# Shaping a minibinder for a YbaB/EbfC family protein

The target is a YbaB/EbfC family DNA-binding protein from Spelaeibacter cavernicola: MSGDDMDALVEAANAKLEHLETSLGALQQIRARFATKDGAVTAEVDGNGALTGLWLDESISEMSAKDVSKLITWASHQAAQLTGVERGKILESLNSTFRAP

The starting design is an 89-residue minibinder: MSSSSRSRRLAEAFAEAIEADIERGNARMAISIARAVPNKRIAKKVIRRLARDELFDEDHPDYDDVRRVVEALEEKFGLDVDEVLEEEE

Co-folded model of the target and the binder:
């Protein structure tokens, strides 16, 4: 194996490691918001599925507790689904990078 | 609608959302919703509602998850669940 061949192998490995580091940072920055149709509940969720924001509009004062509960659950789950999609895109990019040439 | 009635209804909504996620096996989201409770007054009412629904029973299949929710509220607001339940009167 020539020195040029060894340099190319090292460079390719370093590129994969850099892609990994960049992707891990991107995973940590994932956020998504979802607002219900009438704007009564807006939820924000991070890439770990944790709720990072919840905003309740004044209109909820006219709603039953059961209906508000359903909107909170719906909005939080929809926001989590959106972050899951973004996470999946990042993970697929990593998978294609680390597949055997 | 009075301020007290609005507060009670909001606490019921949080408690029901938390319970629904616990029942479907999503304790992570239930804990996250608990951490989104906006203030100490609402948090106390959520705790009282969970106790009223008998979720503090050690034999309840969801007991461990309910404990985690309550601990999150205690941590966020500096609460003691025993004191909260004693104050209910």
């Amino acid at each position: 194996m020539s020195g040029d061949d060894m340099d190319a192998l090292v460079e390719a490995a370093n590129a994969k490691l850099e892609h990994l580091e960049t992707s891990l940072g991107a995973l940590q920055q994932i956020r998504a918001r979802f607002a219900t149709k009438d704007g009564a509940v807006t939820a924000e969720v991070d890439g770990n599925g944790a709720l990072t924001g919840l905003w309740l509009d004044e209109s909820i004062s006219e709603m039953s507790a059961k209906d508000v509960s359903k909107l909170i659950t719906w909005a939080s789950h929809q926001a989590a689904q959106l972050t899951g999609v973004e996470r999946g895109k990042i993970l697929e990019s990593l998978n294609s990078t680390f597949r055997a040439p | 609608m009075s301020s007290s009635s609005r507060s009670r209804r909001l606490a019921e909504a949080f408690a029901e959302a938390i319970e629904a996620d616990i029942e479907r096996g999503n304790a992570r989201m239930a804990i996250s919703i608990a951490r989104a409770v906006p203030n100490k007054r609402i948090a106390k009412k959520v705790i009282r509602r969970l106790a009223r629904d008998e979720l503090f029973d050690e034999d309840h299949p969801d007991y461990d998850d309910v404990r985690r929710v309550v601990e999150a509220l205690e941590e966020k607001f500096g609460l003691d669940v025993d004191e909260v339940l004693e104050e209910e009167e």

The site combines a loop and strand, carrying target residues A50, L51, L54 and L56, with a helical surface that includes I60, A65, V68, S69, I72, S76 and H77. It offers hydrophobic side chains alongside polar groups and accessible backbone. The binder's first helix lies mainly against the helical surface, while its second reaches the loop and strand.

All structures and binding effects here are computed, so experiments might tell a different story. Each variant is made from the running best and compared with it.

## 1. A13->F

Problem: What does A13->F do in the binder's first helix?

Solution: Computed binding goes down sharply. A13 nestles against target A65, V68 and S69, and with phenylalanine there is no reliable predicted complex. The ring probably needs more room than this spot offers. The starting design stays.

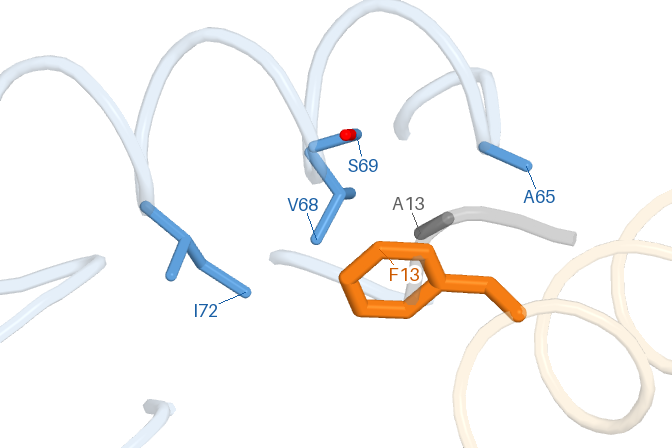
A13->F, with the old side chain in gray, the new one in orange, and target A65, V68, S69 and I72 in blue. Here and below, any dashes link polar atoms that lie close in one sampled model; a bond that most other predictions lack is treated as absent in the text.

## 2. P61->E

Problem: How does P61->E, in a binder loop, fare?

Solution: It brings a predicted gain and becomes the running best. Neither proline nor glutamate touches the target consistently, although binder E12 now rests against target A65. The effect may be indirect, and the contacts do not establish its cause.

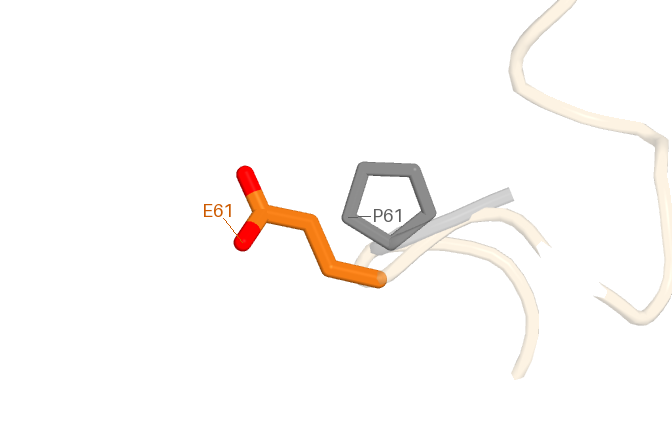
P61->E, with no target residue near enough to show.

## 3. E12->V

Problem: What follows from E12->V in the first helix?

Solution: Computed binding is about level, so E12 stays. Glutamate and valine both lie against target A65, which suggests that this contact does not depend on charge.

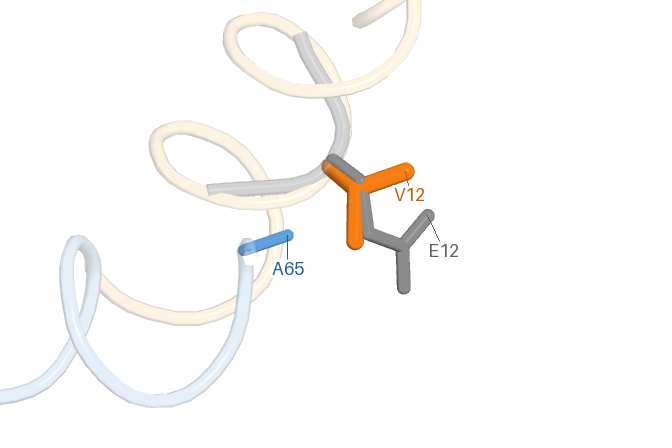
E12->V beside target A65.

## 4. D21->L

Problem: What happens when D21->L puts a hydrophobic side chain farther along that helix?

Solution: The result is a large predicted loss, and D21 is retained. The aspartate hydrogen-bonds to target H77, whereas the leucine variant cannot be placed on the target with confidence. A greasy side chain may be a poor neighbor for this histidine.

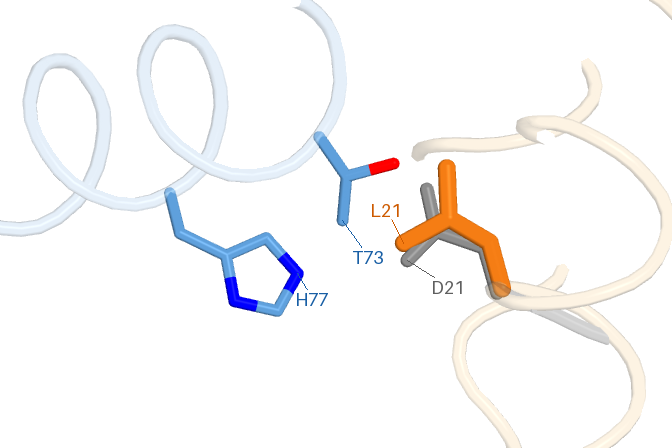
D21->L near target T73 and H77.

## 5. D21->P and R24->F

Problem: How do D21->P and R24->F perform together?

Solution: The pair comes out far behind in the prediction and is dropped. Binder D21 and R24 both meet target H77, by hydrogen bonding and packing respectively, and the variant has no convincing docked arrangement. Proline may distort the first helix, but the two effects cannot be separated.

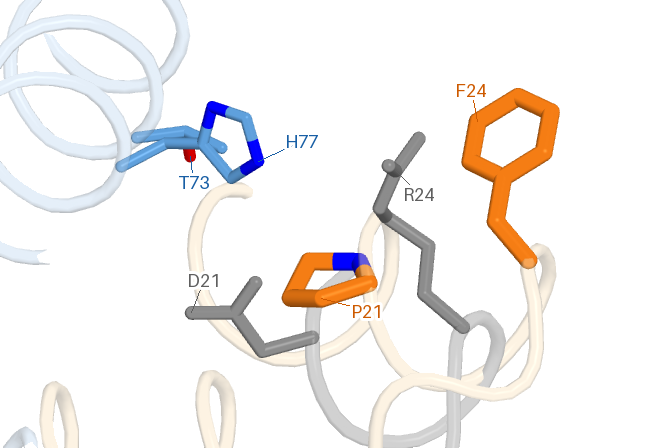
D21->P and R24->F with target T73 and H77.

## 6. A13->G and S32->D

Problem: What comes of changing both helices with A13->G and S32->D?

Solution: This is expected to hurt badly, so neither is kept. Binder A13 fits against target A65, V68 and S69, while binder S32 hydrogen-bonds to the backbone of target L51. The variant's placement is uncertain. Glycine could loosen the helix, and charged aspartate cannot donate a hydrogen bond as serine does; either might be responsible.

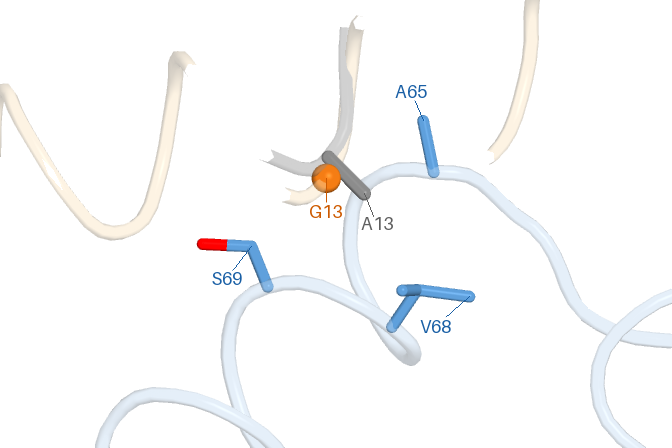
A13->G facing target A65, V68 and S69.

## 7. R9->S and A17->I

Problem: Where do R9->S and A17->I, both in the first helix, leave the design?

Solution: Computed binding falls steeply, and the running best stands. Binder R9 hydrogen-bonds to the target backbone at S61 and M63, and the backbone of binder A17 bonds to target S69. No dependable complex emerges after the change. Isoleucine may crowd that close approach, though the shorter side chain at position 9 could also matter.

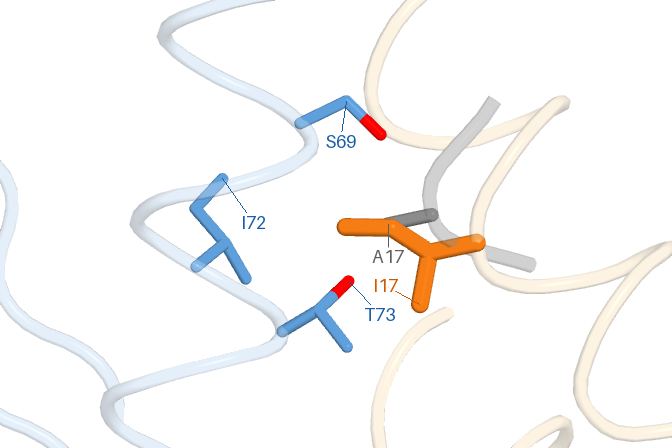
A17->I among target S69, I72 and T73.

## 8. M29->H

Problem: How does the second helix respond to M29->H?

Solution: A large predicted loss rules it out. Methionine leans on target S76, and with histidine the model finds no clear binding position. A rigid, polar ring may fit poorly where a flexible, nonpolar chain lies.

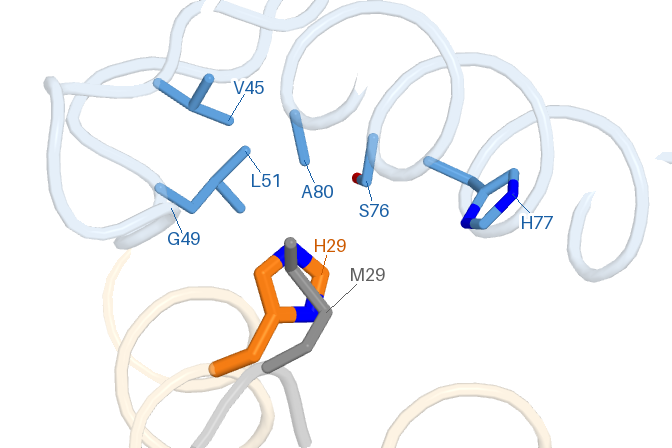
M29->H with target V45, G49, L51, S76, H77 and A80.

## 9. L10->Y

Problem: What is the effect of an aromatic ring in the first helix, through L10->Y?

Solution: The variant lands far behind in the prediction, and L10 stays. Leucine only grazes target L56 and I60, while tyrosine settles against I60. These contacts do not explain the loss, but they show that a firmer local contact need not improve a design.

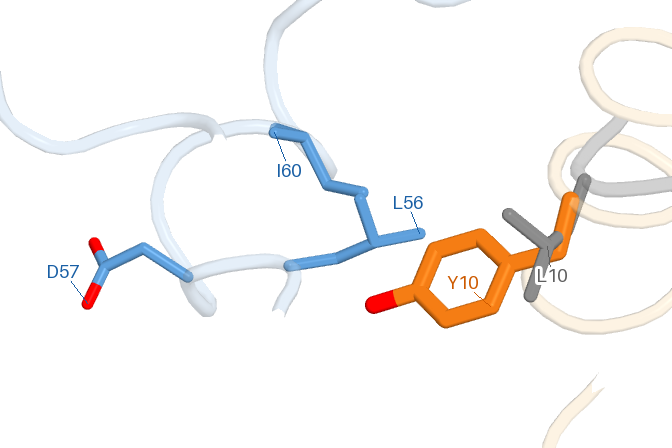
L10->Y near target L56, D57 and I60.

## 10. S32->A

Problem: What happens when S32->A removes a hydroxyl from the second helix?

Solution: Computed binding goes down heavily, so serine is kept. S32 both touches target L51 and hydrogen-bonds to its backbone; the alanine variant has no trustworthy placement. Since only the hydroxyl is removed, that bond is probably an important anchor.

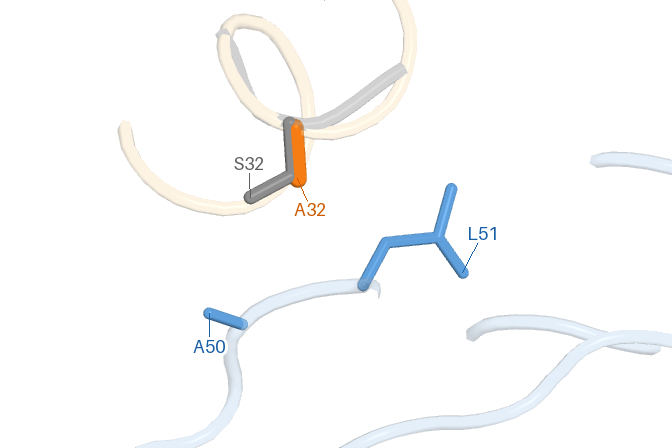
S32->A, overlaid on the earlier design's pose, beside target A50 and L51.

## 11. A36->N

Problem: One helical turn along, what does A36->N do?

Solution: Computed binding goes up, and the mutation joins P61->E in the running best. Alanine touches only target L54. Asparagine keeps that contact, reaches target L51 and hydrogen-bonds to its backbone. Its amide likely suits this region because main-chain groups are available between the leucines.

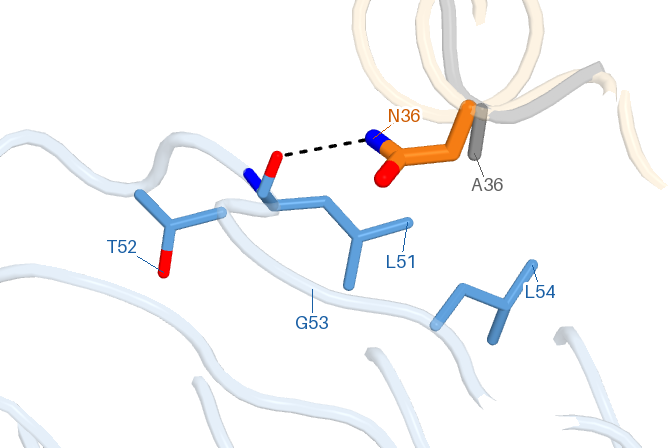
A36->N along target L51, T52, G53 and L54.

## 12. R9->M and A13->L

Problem: How does the first helix fare with R9->M and A13->L?

Solution: The predicted loss is large, and the pair is discarded. Binder R9 bonds to the backbone of target S61 and M63, and binder A13 sits against target A65, V68 and S69; the variant has no well-defined binding mode. Crowding at position 13 would echo A13->F, although leucine is not tested alone.

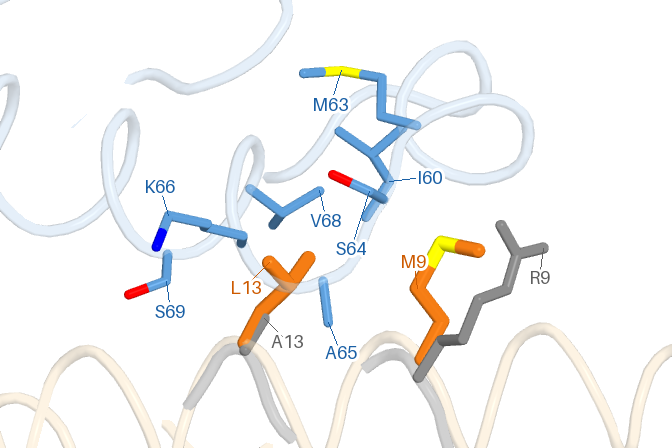
R9->M and A13->L, overlaid on the earlier design's pose, with target residues including I60, A65, V68 and S69.

## 13. D21->A

Problem: What does trimming a side chain with D21->A do?

Solution: It is expected to hurt greatly, so D21 remains. Alanine gives up the hydrogen bond to target H77 and makes no lasting contact of its own. Binder I33 also loses touch with target I72. Alongside D21->L, this points to missing polarity more than excess bulk.

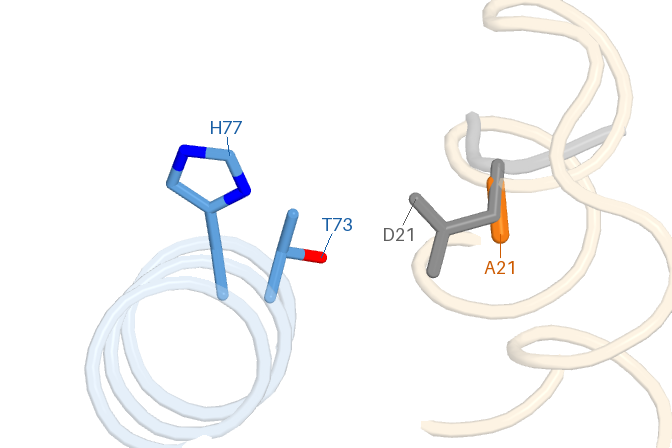
D21->A opposite target T73 and H77.

## 14. R9->M and R28->I

Problem: What results from replacing an arginine in each helix, with R9->M and R28->I?

Solution: The pair comes out ahead in the prediction and enters the running best. The arginines hydrogen-bond to target backbone, R9 at S61 and M63, and R28 at N48. In their place, M9 lies across target I60, S64, A65 and V68, and I28 meets target A50.

Elsewhere, binder M1 touches target S61, binder R6 hydrogen-bonds to it, and binder L10 packs against target I60, while binder I33 loses contact with target I72. Broader packing plausibly outweighs the lost bonds, but neither mutation can take the credit alone.

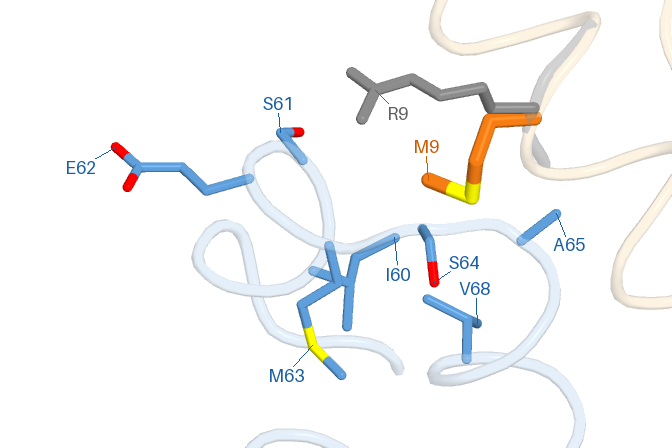
R9->M with target residues including I60, S61, S64, A65 and V68.

## 15. E12->I

Problem: How does E12->I compare with the running best?

Solution: The prediction is essentially a tie, and E12 is kept. Isoleucine preserves the contact with target A65, while binder M9 loses its contact with target S64. As with valine, extra hydrophobicity seems to offer nothing here.

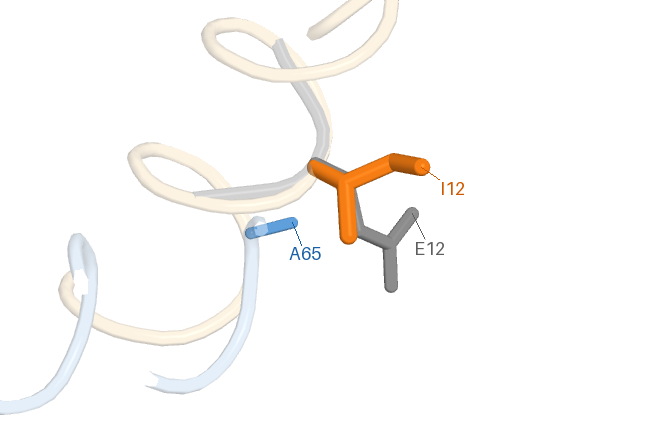
E12->I next to target A65.

## 16. M29->Q

Problem: What does M29->Q, a polar substitution of similar length, bring?

Solution: It gives a predicted loss, so methionine stays. Where M29 packs against target S76, glutamine merely brushes target G49, A50, L51 and S76. Binder D21 and R24 lose their contacts with target H77, and binder I28 leaves target A50. Together with M29->H, this suggests that nonpolar packing here helps seat the neighboring residues.

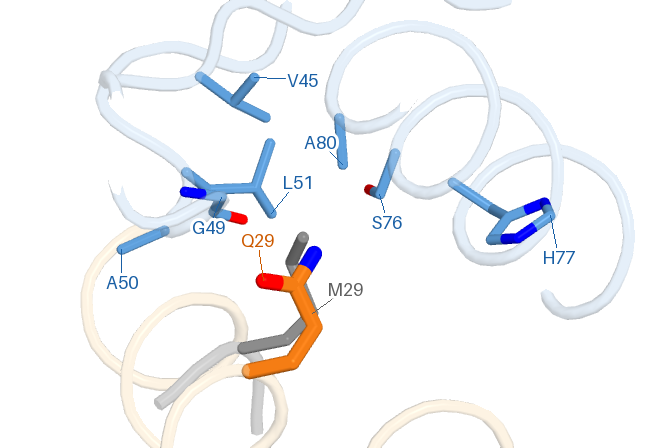
M29->Q with target residues including G49, A50, L51, S76 and H77.

## 17. D21->S

Problem: What happens with D21->S in the first helix?

Solution: Computed binding holds about steady, and D21 stays. The hydrogen bond to target H77 gives way to a glancing contact, so that bond is not essential in this design. A small polar residue may suffice. However, the running best has changed since the leucine and alanine variants, and its added packing might also cushion the substitution.

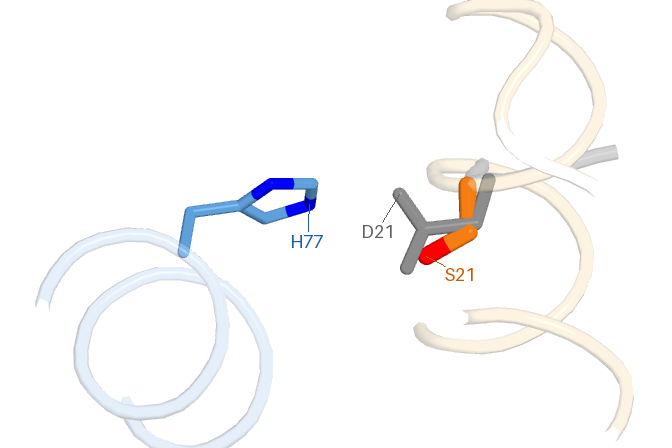
D21->S beside target H77.

## 18. L10->M

Problem: How does L10->M, a swap between hydrophobic side chains, turn out?

Solution: Little change is predicted, and leucine is retained. Both residues rest on target I60, although binder F14 loses contact with target I72. Flexible methionine may adapt to this space more easily than tyrosine does.

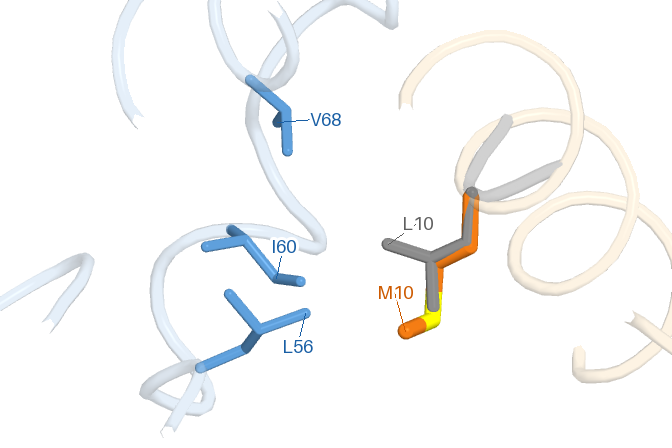
L10->M near target L56, I60 and V68.

## The final design

The overall best is variant 14, which carries R9->M, R28->I, A36->N and P61->E. It comes out far ahead of the start in the prediction, with a confidently modelled interface.

Its sequence is: MSSSSRSRMLAEAFAEAIEADIERGNAIMAISIARNVPNKRIAKKVIRRLARDELFDEDHEDYDDVRRVVEALEEKFGLDVDEVLEEEE

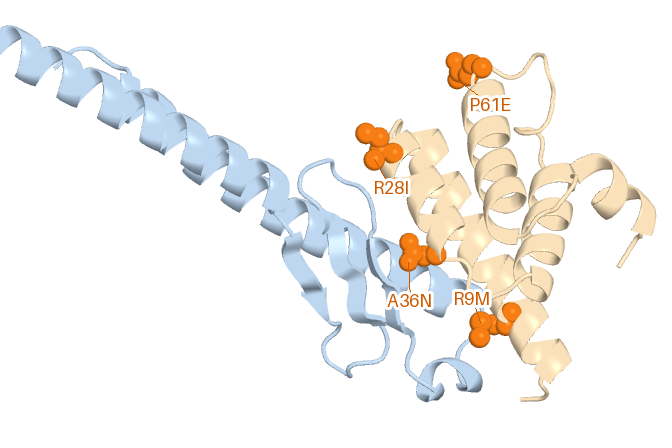
The final complex, with the target in pale blue, the binder in pale orange and the side chains that differ from the start as orange spheres.

## What this target wants from a binder

Along the binder's first helix, the predictions favor hydrophobic packing around a small central residue. Binder M9 and L10 cover target I60, and binder F14 reaches target L54, L56 and I72. Position 10 accepts leucine or methionine but fares poorly with tyrosine. Alanines at binder positions 13 and 17 allow a close approach to target S69, though position 17 is changed only in a pair. Near target H77, binder position 21 does best with a small polar side chain, aspartate or serine. Position 12 is tolerant.

On the second helix, the predictions favor hydrogen bonds to the target's backbone: binder S32 bonds to target L51, and in the final complex binder N36 bonds to both L51 and L54. Nonpolar side chains complete this face, with binder M29 on target S76 and binder I28 on target A50, the latter favored together with M9. Away from the interface, glutamate is preferred to proline at binder position 61.

The predictions argue against bulk at binder position 13, nonpolar residues at 21, polar replacements at 29, and removing the hydroxyl at 32.